User: How does a minibinder grip a helical surface where greasy side chains lie among charged and polar ones? The target is a DUF6961 family protein from Sphingobium.

Target sequence: MPALTDCELWAIAAKVMDAEGDDVGEFLIERVHALTQAGDDEGVMMWLAVADRVQQLMLGKPRDPKEIN

Starting binder: MSPEERRELQIAFILKAMFIYLMIQRKDKVEVELTIEGKPYYFVLRKLGENRWQATLKDEKRRVLKEVEVDSQGNQRIAQEKLKQAILEELA

Modelled complex:
Amino acid sequence: MPALTDCELWAIAAKVMDAEGDDVGEFLIERVHALTQAGDDEGVMMWLAVADRVQQLMLGKPRDPKEIN
Amino acid sequence: MSPEERRELQIAFILKAMFIYLMIQRKDKVEVELTIEGKPYYFVLRKLGENRWQATLKDEKRRVLKEVEVDSQGNQRIAQEKLKQAILEELA
């Protein structure tokens, strides 16, 4: 599968934060377990990139005022 | 993907998720389970101070295999990288 673009990764990060709210950390922990059990290496890589963006949003909100989400 | 690359990604991901968890929940400790190369482990992440972080790796019987404390130097991602490298060295 082609890798997701930076824009798509930011959109997913924003959507996850909006959907999970205070549960986003628990959600990401469960994603590690599920992807590891499935042997889904590409999923691990993608969700690590998403988690990185979630962390950036939490540490430096708003870091990118041009980002619509 | 090599086993070494897979292990690094798994540890990087779980540590990042644990840091996010602690930030949101305003807690100073979280423990998770993670299976690495078919073997279960327990990871504990503790926030000991504003720039002090401790990770503990335990085997399936909860025996401590490694415990490391690092200074984040005002940047939480520095602590994440240092803890990842220390855990990878233990598992190597």

Advisor: It has to bury the greasy parts without stranding polar groups away from water. The starting binder lays its first helix across the target's Leu28, Val32, Trp47 and Leu48, while a strand and a second helix meet the flanks. All structures and effects described here come from computation, with no experiment behind them.

User: What does Phe13Ile do, in the binder's first helix?

Advisor: Predicted binding is greatly reduced. Phe13 rests against the target's Leu28, Arg31, Val32, Trp47, Leu48 and Ala51, whereas the isoleucine design has no reliable binding pose. Isoleucine is also hydrophobic, but it branches next to the backbone, a shape that may fit this pocket poorly.

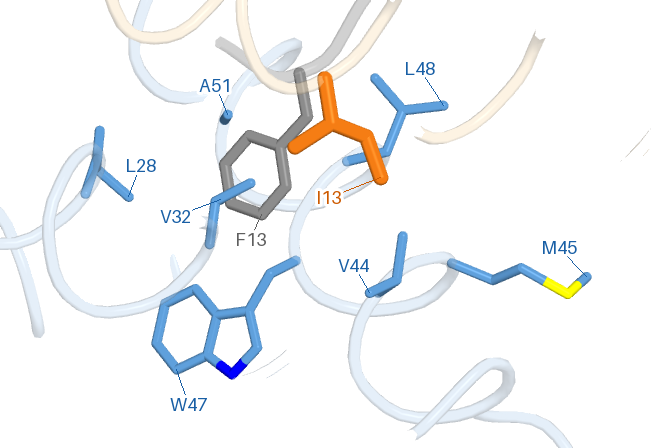
Phe13Ile near target Leu28, Val32, Trp47 and Leu48, with the old side chain gray, the new one orange and the target's residues blue. Here and below, any dashes link polar atoms that lie close in one sampled model; only those that persist from model to model count as bonds in the text.

User: And Leu9Arg, a turn earlier?

Advisor: This sharply reduces predicted binding. Leu9 lies against the target's Met45, and with arginine the model cannot place the binder confidently. A charged group is probably unwelcome on this greasy patch.

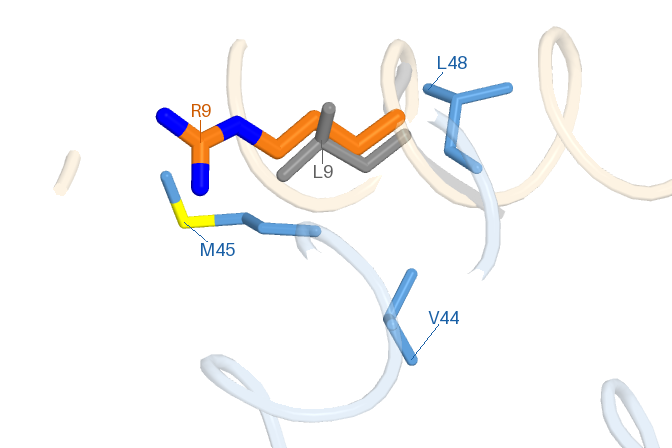
Leu9Arg, laid onto the earlier pose, near target Val44, Met45 and Leu48.

User: What about Ile20Asn, farther along that helix?

Advisor: Predicted binding is much reduced, and the pose becomes uncertain. Ile20 nestles among the target's Leu28, Ala51, Val54, Gln55 and Met58. Asparagine likely fills that space badly and brings an amide into mostly nonpolar surroundings.

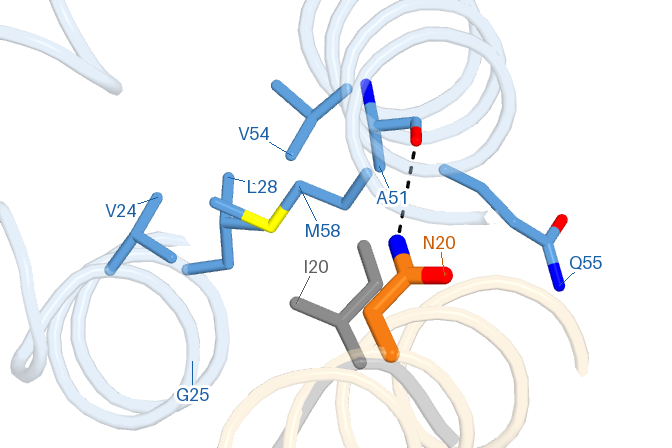
Ile20Asn among target Leu28, Ala51, Val54, Gln55 and Met58.

User: How does Gln76Asn fare in the second helix?

Advisor: There is a large reduction in predicted binding, with no dependable pose. Gln76 hydrogen-bonds to the target's Gln55 and leans on its Leu59. Asparagine keeps the amide but is one carbon shorter, which suggests that reach matters.

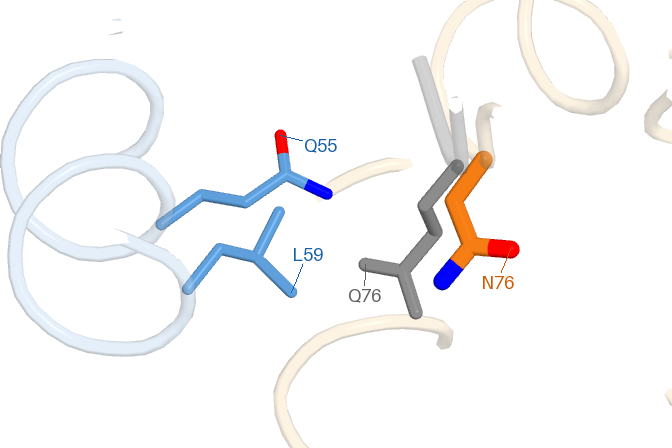
Gln76Asn beside target Gln55 and Leu59.

User: What happens with Ala17Val, in the first helix?

Advisor: Predicted binding is steeply reduced. Ala17 sits against the target's Leu28 and Ile29, and the valine design finds no convincing placement. Two extra methyl groups may crowd the junction, and valine also favors helices less than alanine does.

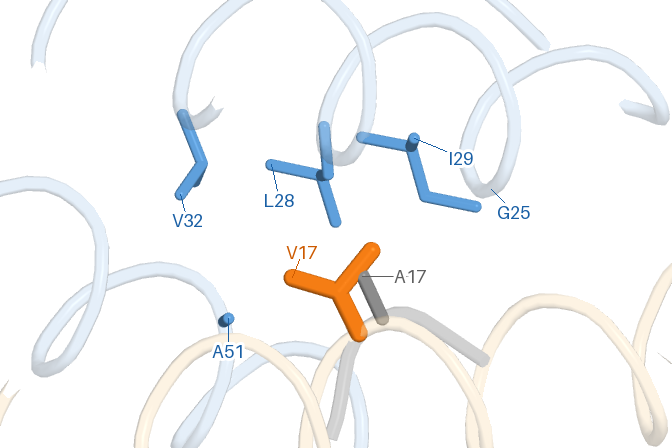
Ala17Val near target Gly25, Leu28 and Ile29.

User: And Arg77Ala, in the second helix?

Advisor: It reduces predicted binding, though less severely. Arg77 forms a salt bridge with the target's Asp52, while alanine makes no lasting contact. Losing a long, positive side chain may be the cost. The starting binder remains the current lead.

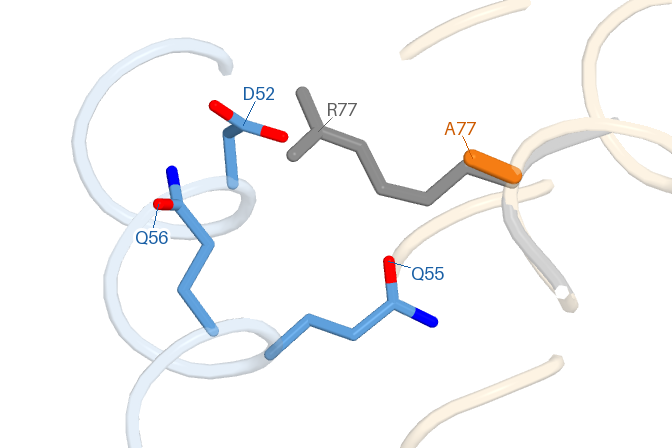
Arg77Ala near target Asp52, Gln55 and Gln56.

User: What comes of Asn75Asp, in the loop before that helix?

Advisor: Predicted binding is improved, and this design becomes the current lead. Neither residue touches the target steadily. Elsewhere, binder Arg77 trades its salt bridge to Asp52 for packing against Gln55, while binder Phe13 and Ile20 lose touch with target Arg31 and Ala51, respectively. These changes don't explain the gain. Aspartate often stabilizes the start of a helix, so the effect may lie within the binder.

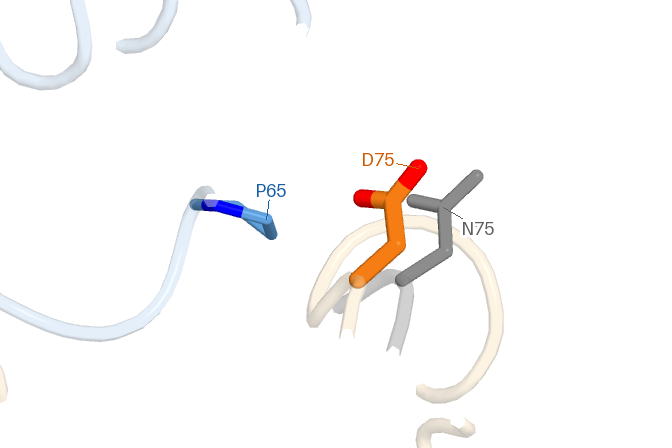
Asn75Asp with target Pro65.

User: With that carried forward, what does Ile20Phe do?

Advisor: It leaves predicted binding greatly reduced. Isoleucine fits against the target's Leu28, Val54, Gln55 and Met58, but the ring yields no trustworthy pose. Taken with the asparagine result, this suggests that the pocket selects for shape as well as greasiness.

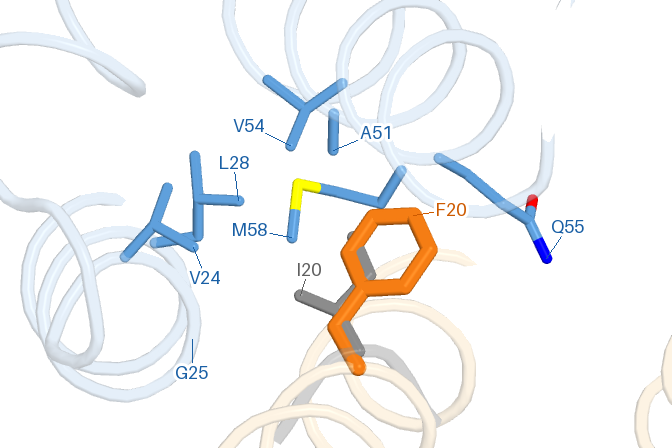
Ile20Phe among target Leu28, Val54, Gln55 and Met58.

User: How about Phe13Tyr?

Advisor: Predicted binding improves, making this the current lead. Tyrosine keeps the packing on the target's Leu28, Val32, Trp47 and Leu48, gives up Val44 and Ala51, and adds a hydrogen bond to the backbone of Leu28. Finding a partner for the hydroxyl plausibly helps, although neighbors adjust too: binder Leu9 now reaches Val44 and Ile20 regains Ala51, while Ala12 and Ile14 lose contacts.

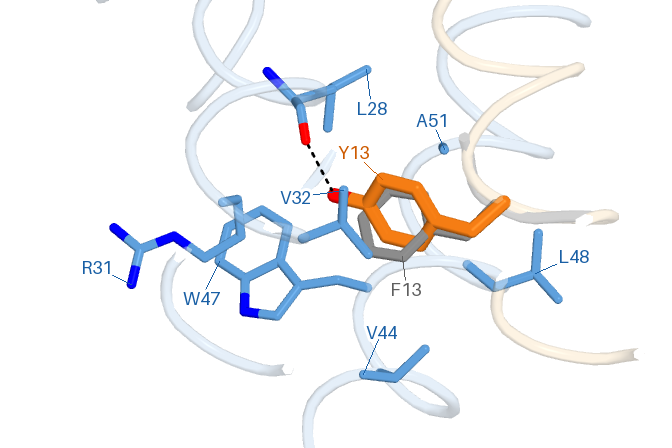
Phe13Tyr among target Leu28, Val32, Trp47 and Leu48.

User: And Glu33Ser, on the binder's strand?

Advisor: The replacement improves predicted binding and joins Asp75 and Tyr13 in the current lead. Both glutamate and serine hydrogen-bond through their backbone to the target's His33. Binder Ala12 regains target Leu48, and Leu9 loses Val44. So small an exchange leaves the reason for the gain unclear.

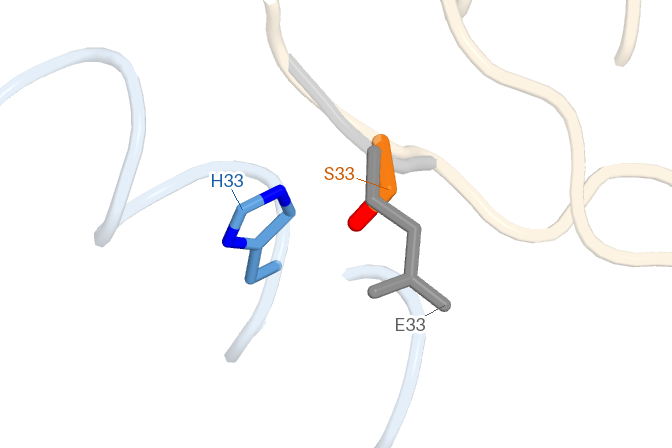
Glu33Ser beside target His33.

User: What does Tyr21His do, in the first helix?

Advisor: Predicted binding is essentially unchanged. Tyrosine covers the target's Gly25 and Glu26, while the smaller histidine touches only Glu26. The Gly25 contact seems dispensable, and the current lead stays.

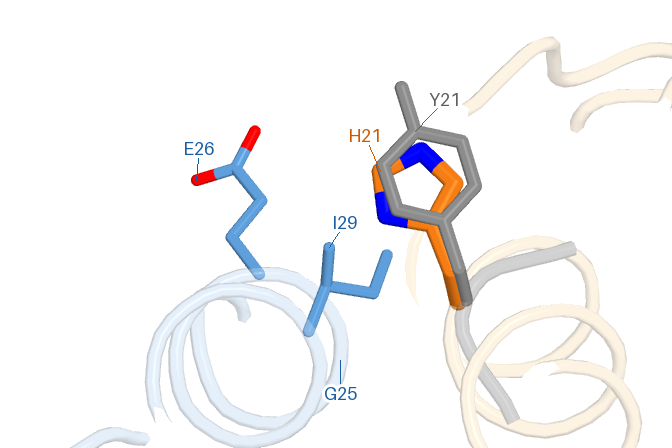
Tyr21His near target Gly25, Glu26 and Ile29.

User: What about Arg77Lys?

Advisor: Predicted binding stays about level, so arginine is kept. In the current lead it rests on the target's Gln55 and Leu59, whereas lysine has no steady contact. The pose shifts: binder Gln10 and Tyr13 pack against target Thr36, Tyr13 hydrogen-bonds to Asp41, and Met1 and Arg6 lose packing. Since alanine also lacks contacts yet carries a penalty, length or charge may matter more here than any particular pairing.

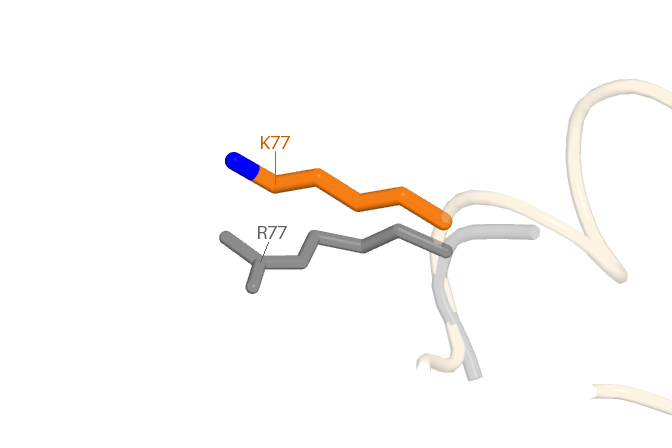
Arg77Lys, with the old binder laid onto the new pose and no target residue close enough to be drawn.

User: And the opposite exchange in the first helix, Lys16Arg?

Advisor: It leaves predicted binding much the same and is not carried forward. Lysine packs against the target's Leu48, Ala51 and Asp52, forms a salt bridge with Asp52 and hydrogen-bonds to Gln55. Arginine retains only the Leu48 packing and the salt bridge, which may be the important parts. The pose shifts as it does with Arg77Lys, so the new contacts could also compensate.

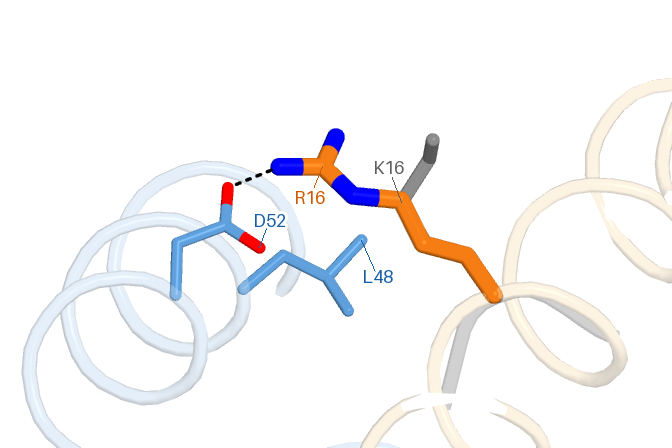
Lys16Arg near target Leu48 and Asp52, with the old binder laid onto the new pose.

User: How does Gln25Lys fare, toward the end of that helix?

Advisor: There is no appreciable change in predicted binding, and Gln25 stays. Lysine preserves the hydrogen bond to the backbone of target Asp22 and adds salt bridges to Asp23 and Glu26, while binder Ala12 loses Leu48. Ion pairs at an interface's edge compete with water, which may be why they add so little.

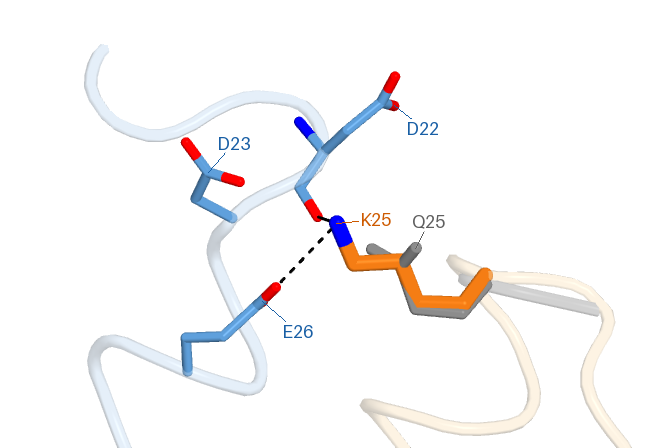
Gln25Lys near target Asp22, Asp23 and Glu26.

User: What happens with Phe19Tyr, in the same helix?

Advisor: Predicted binding is about unchanged, so the current lead stands. Either ring only grazes the target's Gln55, apparently leaving the hydroxyl little to do. The pose again shifts, bringing binder Tyr13 to target Thr36 and Asp41.

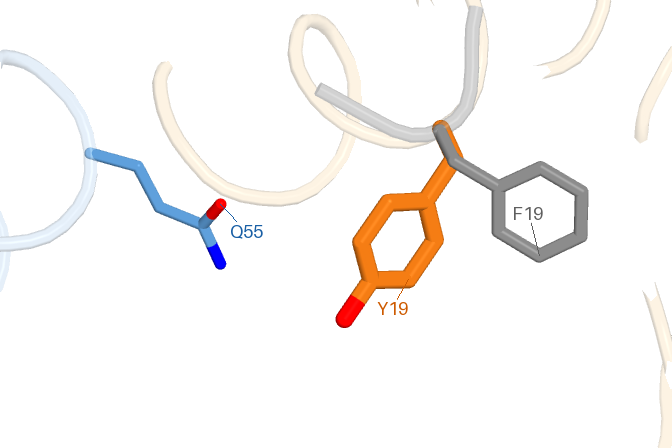
Phe19Tyr near target Gln55, with the old binder laid onto the new pose.

User: What does Ala17Val do in the current lead?

Advisor: Predicted binding is reduced, though less drastically than in the starting binder. Valine now holds a pose and touches the target's Leu28 and Ile29, just as alanine does. The contacts alone don't explain the loss, but crowding or a less stable helix would fit both results. Alanine stays.

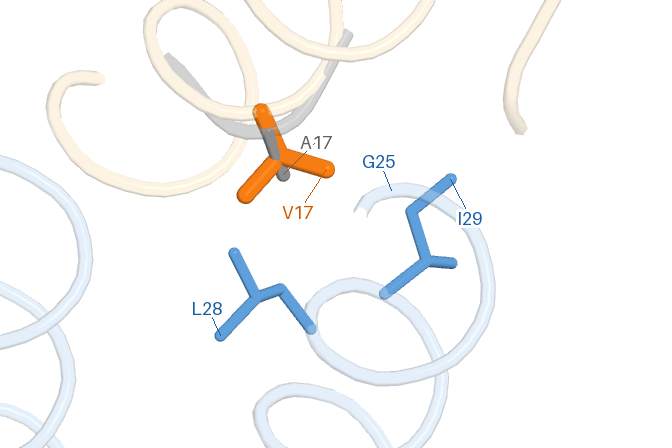
Ala17Val against target Gly25, Leu28 and Ile29.

User: And Tyr13Leu?

Advisor: Predicted binding holds roughly steady, and tyrosine is retained. Leucine loses both the hydrogen bond and the packing with target Leu28, but keeps Val32, Trp47 and Leu48 and adds Val44. Binder Ile14 and Tyr21 gain contacts with Val32 and Ile29, while Gln10 swaps its hydrogen bond to Thr36 for packing. Neither the ring nor its hydroxyl appears essential. Leucine branches farther from the backbone than isoleucine, which may explain their different outcomes, though they appear in different versions of the binder.

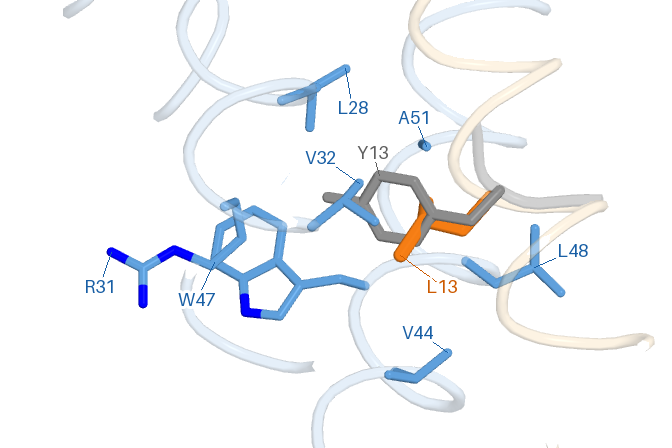
Tyr13Leu among target Leu28, Val32, Val44, Trp47 and Leu48.

User: Which design is best overall?

Advisor: The one combining Asn75Asp, Phe13Tyr and Glu33Ser. Its predicted binding is greatly improved over the start, and its modelled interface is confident.

Final binder: MSPEERRELQIAYILKAMFIYLMIQRKDKVEVSLTIEGKPYYFVLRKLGENRWQATLKDEKRRVLKEVEVDSQGDQRIAQEKLKQAILEELA

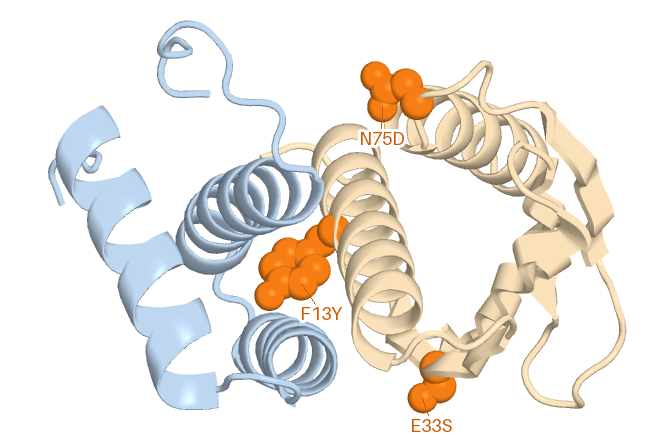
The final complex, with the target pale blue, the binder pale orange and the side chains that differ from the start as orange spheres.

User: So what does this target want from a binder?

Advisor: The predictions favor a closely fitted, largely nonpolar helix face. On the binder, that means leucine at 9 against the target's Met45, tyrosine or leucine at 13 beside Val32, Trp47 and Leu48, a small alanine at 17 against Leu28 and Ile29, and isoleucine at 20 by Val54 and Met58.

Around that core, they favor a glutamine at binder position 76 that reaches the target's Gln55, and long positive side chains at 16, facing Asp52, and at 77. Aspartate at 75 and serine at 33 help for less obvious reasons, while the replacements at 19, 21 and 25 make little difference.

The predictions argue against arginine at 9, branching next to the backbone at 13 or 17, a small amide or bulky ring at 20, shortening 76, and trimming 77 to alanine.